# Designing an antibody Fv against a Paenibacillus acyl carrier protein

Target, acyl carrier protein from Paenibacillus: MNTEQIEAQVAALLKQKIHRDIEKNSDLKSAGLDSMKAIDLLLELEEEFEITIPDEYMINDTFASMNSIVIMIDTLKNSRIS

Starting Fv, numbered sequentially along each chain: VH: QVQLQESGPGLVKPSETLSLTCTVSGFSISYYAWHWVRQAPGKGLEWLGVIFQNGRTHYNTPFTSRLTISVDTSKNQFSLKLSSVTAADTAVYYCARSEDQPLLHWGQGTLVTVSS VL: EIVLTQSPDFQSVTPKEKVTITCRASQSDVYFVHWYQQKPDQSPKLLIKHNSELESGIPSRFSGSGSGTDFTLTINSLEAEDAATYYCQQKHRGPLTFGQGTKLEIK

Co-folded model of the target and the binder:
């Protein structure tokens, strides 16, 4: 799965949570992604991309934008082997 | 090379528990996600459930009360238990590994017949 | 639950002809569909992933396309060994689901 496919999948999940299209650098909290929705999104991302998201990604700015989520997924998918 | 092999009894009595094990070789079961799929004779594919690398499970709606999928990392195996079986549970059972959504690696399947 | 409806259920075709099999999703939030070939007494075999990506080792006569609710598998210039049942599959939301299958026979 390449970066464009990852971005499309993340955008679809975000649209289901926030009920509107999100630009890749928009602030997700301001767009309606509260803490409970962010936790639910984390679980959905783990399942959709078959990754384990370490706790430090919840306490930094990773969930601030769609672009930062996509970068995290790319990183975690590339490190699954080892 | 990744290989999956189903094992377990081929005949199960009604109302009893169907129990299968998938043995994985050539790859660690601690990565990706692991599925059970079945196919009744002459019918289509029916997804039963999945266990993820973090131990969480998701079961198809009709099976939520009867199905348990578990993993034994020390044996590199995952298993299926389906309780209270009827003739409708007669099928070929497949284990499979997903990779980025599709089920890429499949076992060869094992027929389980539910009969008195 | 997302229902995938395949069309046709069954088709008998002449070798070297082009075949198109469709998969329609019950909701538009299915982003990716994957295609499998299953021959009698065999496990399903992945052909196409993520709508259009040909899996390694699959002949180039197979291709996939589609988006939204409508997805297709195309087989150009059919071979006799392409006689099989074909399934589409999605995993984006809720339970993983398969289409009901399309049985393809070659004359």
């Amino acid at each position: 799965m390449n970066t464009e496919q990852i971005e499309a999948q993340v955008a679809a999940l975000l649209k289901q949570k926030i009920h509107r299209d999100i630009e890749k650098n928009s602030d997700l909290k301001s767009a309606g992604l509260d803490s409970m929705k962010a936790i639910d999104l984390l679980l959905e991302l783990e399942e959709e991309f078959e990754i384990t998201i370490p706790d430090e990604y919840m306490i930094n700015d990773t969930f601030a934008s769609m672009n930062s989520i996509v970068i995290m997924i790319d990183t975690l998918k590339n490190s699954r082997i080892s | 090379q990744v290989q999956l092999q189903e094992s377990g009894p081929g005949l199960v009595k009604p109302s009893e528990t169907l129990s299968l094990t998938c043995t994985v070789s050539g790859f660690s079961i601690s990565y990706y996600a692991w599925h059970w799929v079945r196919q009744a004779p002459g019918k289509g594919l029916e997804w039963l459930g999945v266990i993820f690398q973090n131990g969480r499970t998701h079961y198809n709606t009709p099976f939520t009360s009867r199905l348990t999928i578990s993993v034994d990392t020390s044996k590199n195996q995952f298993s299926l238990k389906l309780s209270s079986v009827t003739a409708a549970d007669t099928a070929v059972y497949y284990c499979a590994r997903s990779e980025d959504q599709p089920l890429l690696h499949w076992g060869q399947g094992t027929l389980v017949t539910v009969s008195s | 639950e997302i229902v995938l409806t395949q069309s046709p259920d069954f088709q008998s075709v002449t070798p070297k002809e082009k075949v198109t099999i469709t998969c329609r999703a019950s909701q538009s939030d299915v982003y990716f569909v994957h295609w499998y070939q299953q021959k009698p007494d065999q496990s399903p075999k992945l052909l196409i992933k993520h709508n259009s990506e040909l899996e390694s080792g699959i002949p180039s006569r197979f291709s996939g396309s589609g988006s939204g609710t409508d997805f297709t598998l195309t087989i150009n210039s059919l071979e006799a060994e392409d006689a099989a049942t074909y399934y589409c599959q999605q995993k984006h939301r809720g339970p993983l689901t398969f289409g009901q299958g399309t049985k393809l026979e070659i004359k």

All structures and binding effects described here are computed predictions, not laboratory measurements.

## Trial 1

Problem: Would VH Y31N and R56F hurt how this binder sticks to the target?

Solution: Yes, they are predicted to hurt badly. In the starting design, VH Tyr31 rests against target Arg80, while VH Arg56 lies on target Leu43 and forms a salt bridge with Glu46. Phenylalanine cannot pair with that acid, and asparagine offers less packing surface than tyrosine. Either loss may matter, but the variant cannot be placed reliably. The start remains the running best.

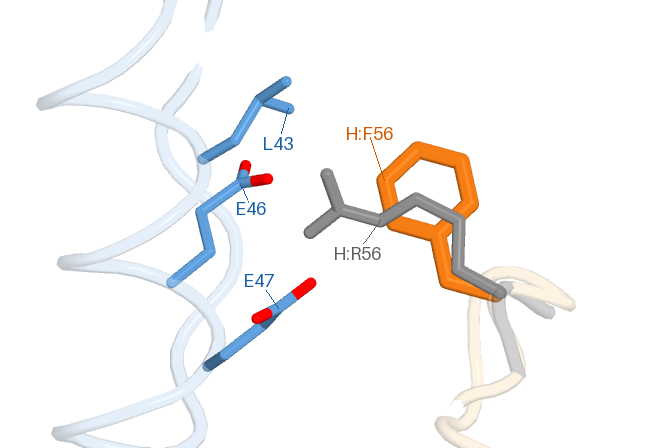
VH R56F overlaid on the earlier pose, with the old side chain gray, the new one orange, and target Leu43, Glu46 and Glu47 blue. Here and below, any dashes link polar atoms that lie close in one sampled model; the text goes by what most predictions agree on, which may be fewer bonds.

## Trial 2

Problem: What happens to affinity when VH E99D, VH Q101G and VL R93S are introduced?

Solution: Predicted affinity holds steady, and the running best stands. VH Asp99, like the glutamate, only grazes the target. Glycine gives up the hydrogen bond from VH Gln101 to target Glu48, and serine loses most of VL Arg93's contact with target Gln16. Elsewhere, VH Gln53 loses its bond to target Thr52, while VL Lys91 gains a possibly compensating salt bridge with target Glu50.

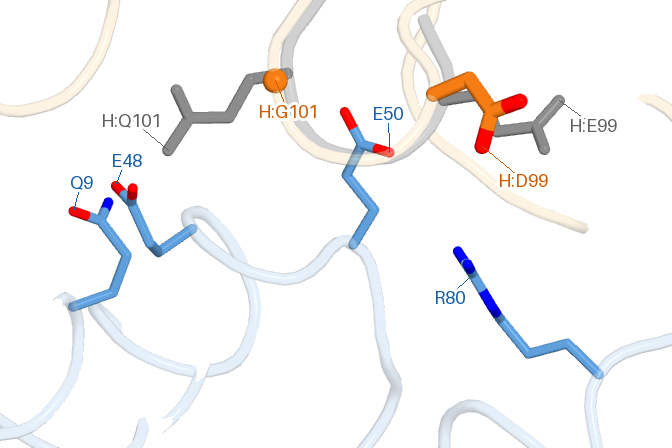
VH E99D and Q101G beside target Gln9, Glu48, Glu50 and Arg80.

## Trial 3

Problem: Are VL D29G and K91V harmful or helpful to the complex?

Solution: Very harmful, the model predicts, so both are dropped. VL Asp29 has no stable target contact, but VL Lys91 hydrogen-bonds to the backbone of target Glu47. Valine removes that donor and a positive charge beside an acidic surface, which may explain why no dependable binding arrangement emerges.

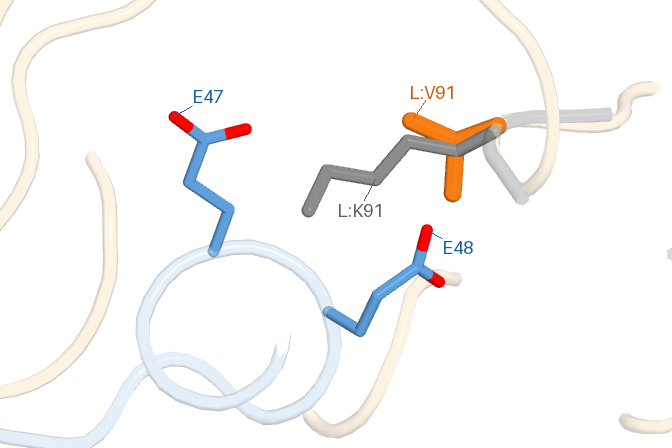
VL K91V with target Glu47 and Glu48.

## Trial 4

Problem: Would VH F52K and VL K91Y hurt binding?

Solution: Yes, a large loss is predicted, and neither is kept. The changes replace both VH Phe52, which lies against target Glu47, and VL Lys91, which bonds to that residue's backbone. The variant's placement is uncertain. Losing VL Lys91 is again a plausible cause, though again it does not change alone.

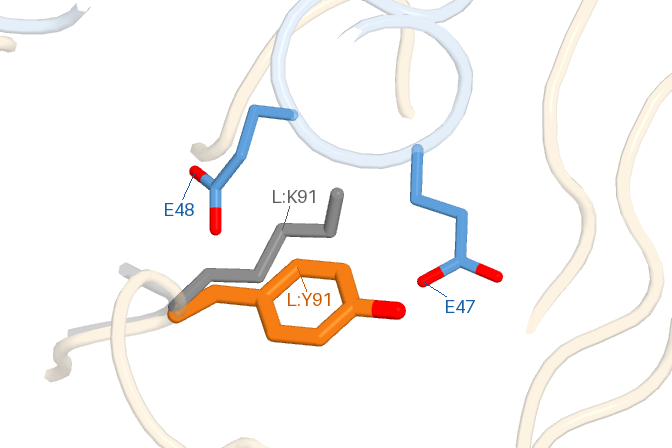
VL K91Y overlaid on the earlier pose, near target Glu47 and Glu48.

## Trial 5

Problem: What happens to affinity with VH Y32F, VH Q53P and VL H92Y?

Solution: It is expected to stay about level, leaving the running best unchanged. VH Phe32 still meets target Arg80 without the hydroxyl. VH Pro53 trades glutamine's hydrogen bonds to target Ile51 and Thr52 for packing against Glu50. VL Tyr92 loses histidine's bond to target Gln9. VH Asp100 no longer sits close to the like charge of target Glu50, perhaps offsetting these losses.

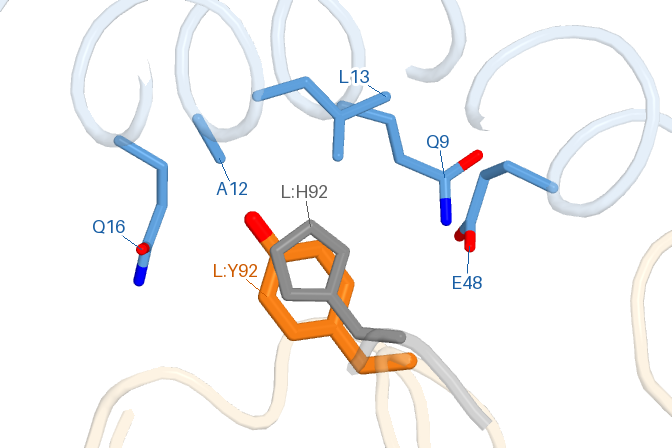
VL H92Y among target Gln9, Ala12, Leu13, Gln16 and Glu48.

## Trial 6

Problem: Are VH Q53P and H58R harmful or helpful to the complex?

Solution: Helpful, by prediction, and both enter the running best. VH Arg58 turns histidine's hydrogen bond with target Glu47 into a salt bridge. Target Glu50 gains packing from VH Pro53 and Phe52 and a salt bridge with VL Lys91, while losing both its backbone bond and its charge clash with VH Asp100. The VH Tyr31 backbone now bonds to target Arg80. Since Q53P also appears in neutral trial 5, the arginine may be what matters, but it is not tested alone.

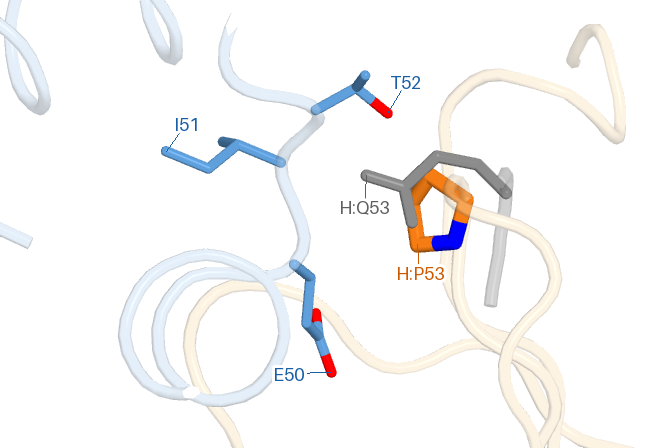
VH Q53P beside target Glu50, Ile51 and Thr52.

## Trial 7

Problem: Would VH Y31L, E99D and Q101G, with VL L96W, hurt binding?

Solution: No, they are actually predicted to help, and all are carried forward. VH Leu31 keeps the backbone bond to target Arg80 and adds packing against Ile81 and Ser82. VH Gly101 bonds through its backbone to target Glu50, where glutamine only skimmed the target. VH Asp99 and VL Trp96 lightly touch that same glutamate. A closer fit here and at the target's tail could explain the gain.

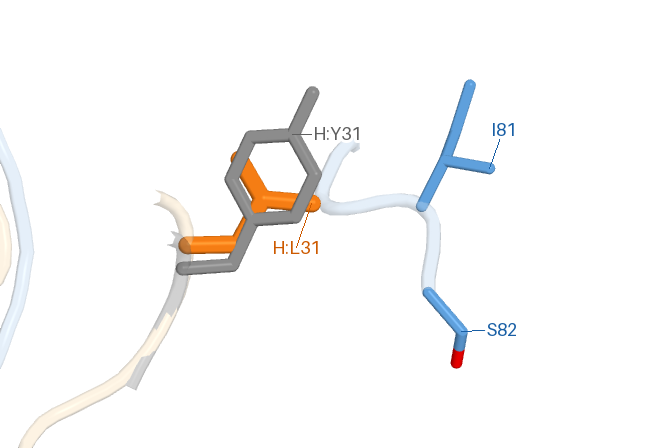
VH Y31L with target Ile81 and Ser82.

## Trial 8

Problem: What happens to affinity when VH Y32F and VL H92Y are introduced now?

Solution: Computed affinity hardly moves, so neither is adopted. Either ring at VH position 32 lies against target Arg80. VL Tyr92 settles against target Glu48, which histidine only brushes, but the added contact brings no evident benefit.

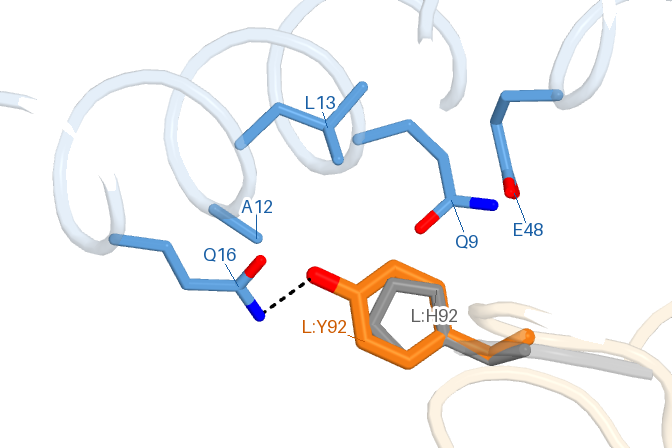
VL H92Y near target Gln9, Ala12, Leu13, Gln16 and Glu48.

## Trial 9

Problem: Are VH Y32F, VH L104D and VL R93N harmful or helpful?

Solution: Neither; the prediction is roughly neutral, and the running best stays. VH Phe32 preserves the contact with target Arg80, and VH position 104 has no lasting target contact in either form. VL Asn93 scarcely reaches target Gln16, suggesting that arginine's packing there is dispensable.

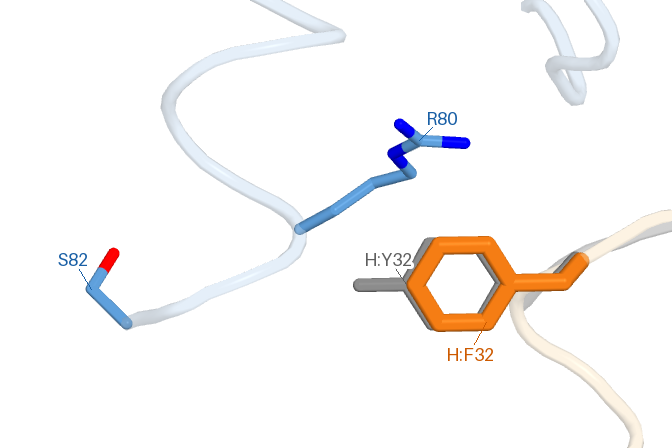
VH Y32F beside target Arg80 and Ser82.

## Trial 10

Problem: Would VH F27N and P53Y weaken the binder's hold on the target?

Solution: Yes, severely in the model, and both are discarded. In the running best, VH Phe27 rests on target Ser82, and VH Pro53 fits against target Glu50 and Ile51. Tyrosine may be too bulky there, and losing the phenylalanine may unsettle CDR-H1. Without a trustworthy pose, both ideas remain guesses.

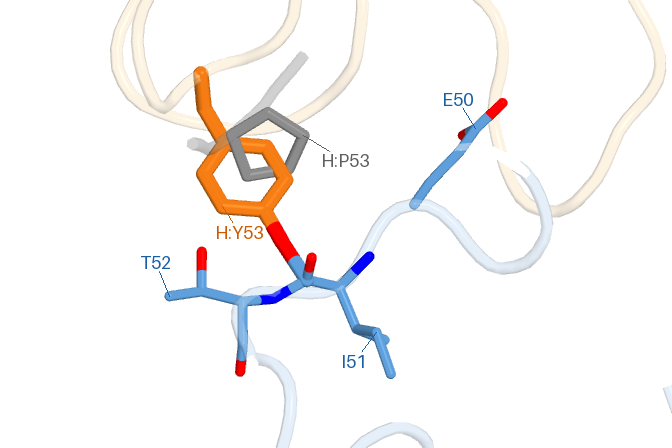
VH P53Y with target Glu50, Ile51 and Thr52.

## Trial 11

Problem: What happens to affinity with VH Y32F, VL R93N and VL P95V?

Solution: Predicted affinity rises, making this the running best. The changed residues' own contacts do not explain why: VH Phe32 still meets target Arg80, and VL Asn93 and Val95 have no persistent target contact. Elsewhere, target Glu50 regains packing from VH Phe52 and bonds to the VH Asp99 backbone, although their like charges draw close. Comparison with trial 9 suggests that removing the proline helps indirectly, unless VH L104D masks a gain there.

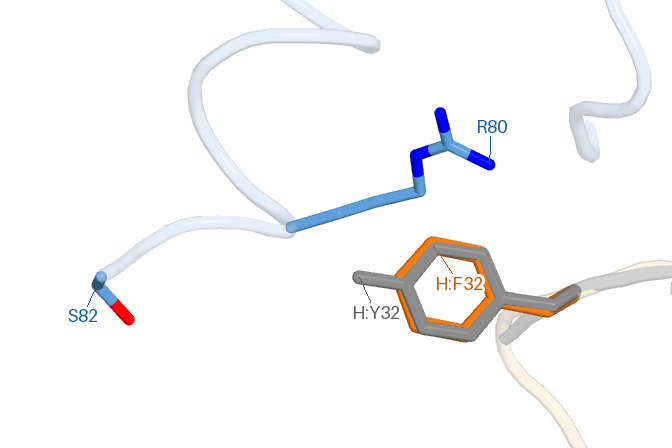
VH Y32F near target Arg80 and Ser82.

## Trial 12

Problem: Is VH L31N, combined with VL V33L, N93R and V95P, harmful or helpful?

Solution: Harmful, according to the prediction, so none is kept. VH Asn31 loses the backbone bond to target Arg80. VH Asp99 escapes the like charge of target Glu50 but loses its bond there and its salt bridge with target Lys77. The changed VL residues touch the target little or not at all, though undoing trial 11's CDR-L3 changes could act indirectly.

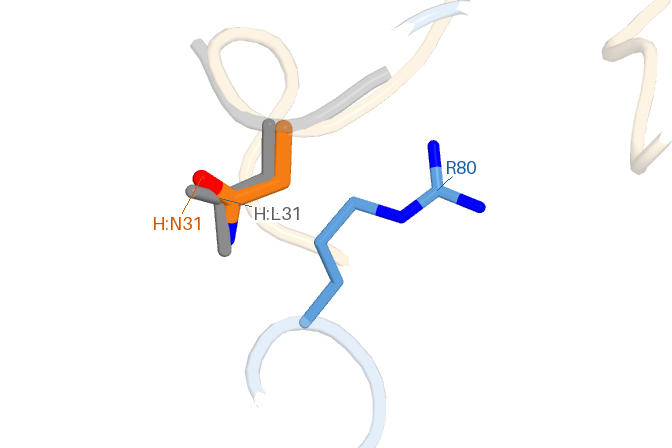
VH L31N beside target Arg80.

## Trial 13

Problem: Would VH A33Y, P53S, R58E and D100E hurt binding?

Solution: Yes, predicted binding is far weaker, and the running best stands. The binder adopts a different pose. VH Tyr33 meets target Leu43 and Glu46 instead of Glu50, and VH Ser53 bonds to target Glu47. VH Glu58 loses the salt bridge to that acid, while VH Glu100 leaves target Met1, Glu50 and Lys77 for Met58. Crowding at VH position 33 and charge reversal at VH position 58 are plausible causes.

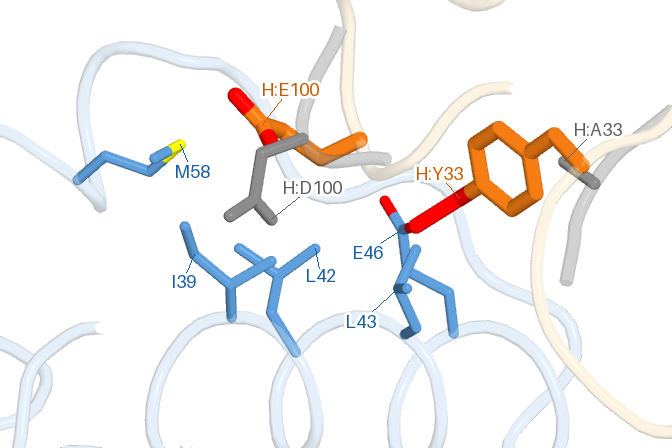
VH D100E and A33Y, with the old binder overlaid on the new pose, near target Ile39, Leu42, Leu43, Glu46 and Met58.

## Trial 14

Problem: What happens to affinity with VH R58Y, S98Y and D99Y, plus VL G94R?

Solution: Modelled affinity falls sharply, and the set is dropped. The tyrosines remove the charges that pair VH Arg58 with target Glu47 and VH Asp99 with target Lys77 and Arg80. Small VH Ser98, bonded to target Glu50, and VL Gly94, near target Glu47, both become bulky. Lost charge pairing and crowding may explain why no convincing complex forms.

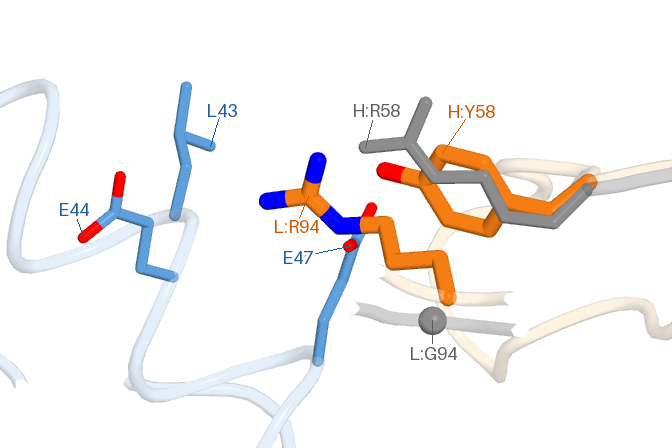
VL G94R and VH R58Y overlaid on the earlier pose, near target Leu43, Glu44 and Glu47.

## Trial 15

Problem: Are VH D99Q, VH D100L and VL H50S harmful or helpful?

Solution: They are predicted to be very harmful, and none is retained. VH Asp99 pairs with target Lys77 and Arg80, and VH Asp100 holds target Lys77 and Met1, whereas VL His50 only grazes target Met1 and Gln5. Neutralizing both aspartates seems the likeliest cause, although the variant has no reliable placement to inspect.

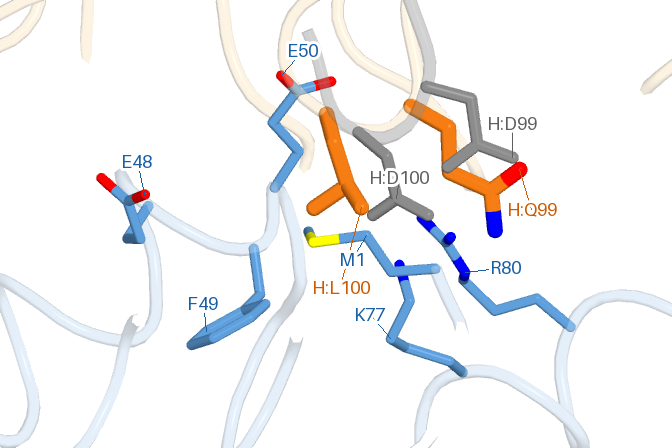
VH D100L and D99Q overlaid on the earlier pose, near target Met1, Glu50, Lys77 and Arg80.

## What the predictions favor

The overall best comes from trial 11 and carries VH Y31L, Y32F, Q53P, H58R, E99D and Q101G, with VL R93N, P95V and L96W. It is predicted to bind far better than the start, with moderate confidence in its interface.

Final design: VH: QVQLQESGPGLVKPSETLSLTCTVSGFSISLFAWHWVRQAPGKGLEWLGVIFPNGRTRYNTPFTSRLTISVDTSKNQFSLKLSSVTAADTAVYYCARSDDGPLLHWGQGTLVTVSS VL: EIVLTQSPDFQSVTPKEKVTITCRASQSDVYFVHWYQQKPDQSPKLLIKHNSELESGIPSRFSGSGSGTDFTLTINSLEAEDAATYYCQQKHNGVWTFGQGTKLEIK

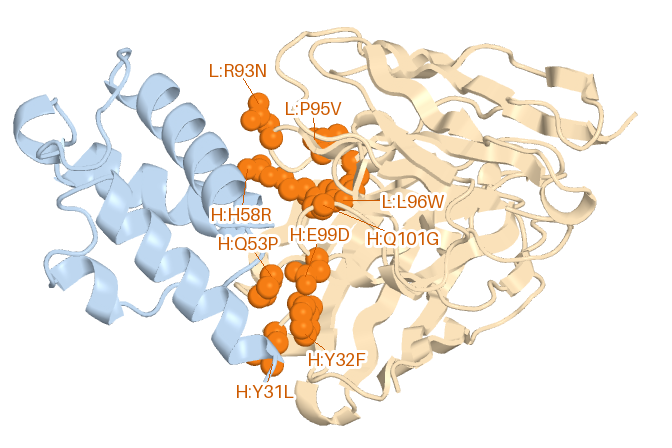
The final complex, with the target pale blue, the binder pale orange, and side chains that differ from the start as orange spheres.

The predictions favor matching the target's charges patch by patch. Positive VH Arg56 and Arg58 face target Glu47, and VL Lys91 pairs with target Glu50. Acidic VH Asp99 and Asp100 answer the basic patch of target Lys77 and Arg80.

Around target Glu50, they favor compact VH Ala33, Pro53, Ser98 and Gly101, flanked by the rings of VH Phe52 and VL Trp96. Polar VH Asn54 bonds to target Glu46, the VH Leu31 backbone and an aromatic at VH position 32 hold target Arg80, and aromatic VL Tyr31 and Phe32 cover the target's N-terminal helix.

They disfavor designs that remove or reverse the paired charges, or put bulky rings in the compact positions. Because every trial combines changes, each position's share of the effect remains an inference.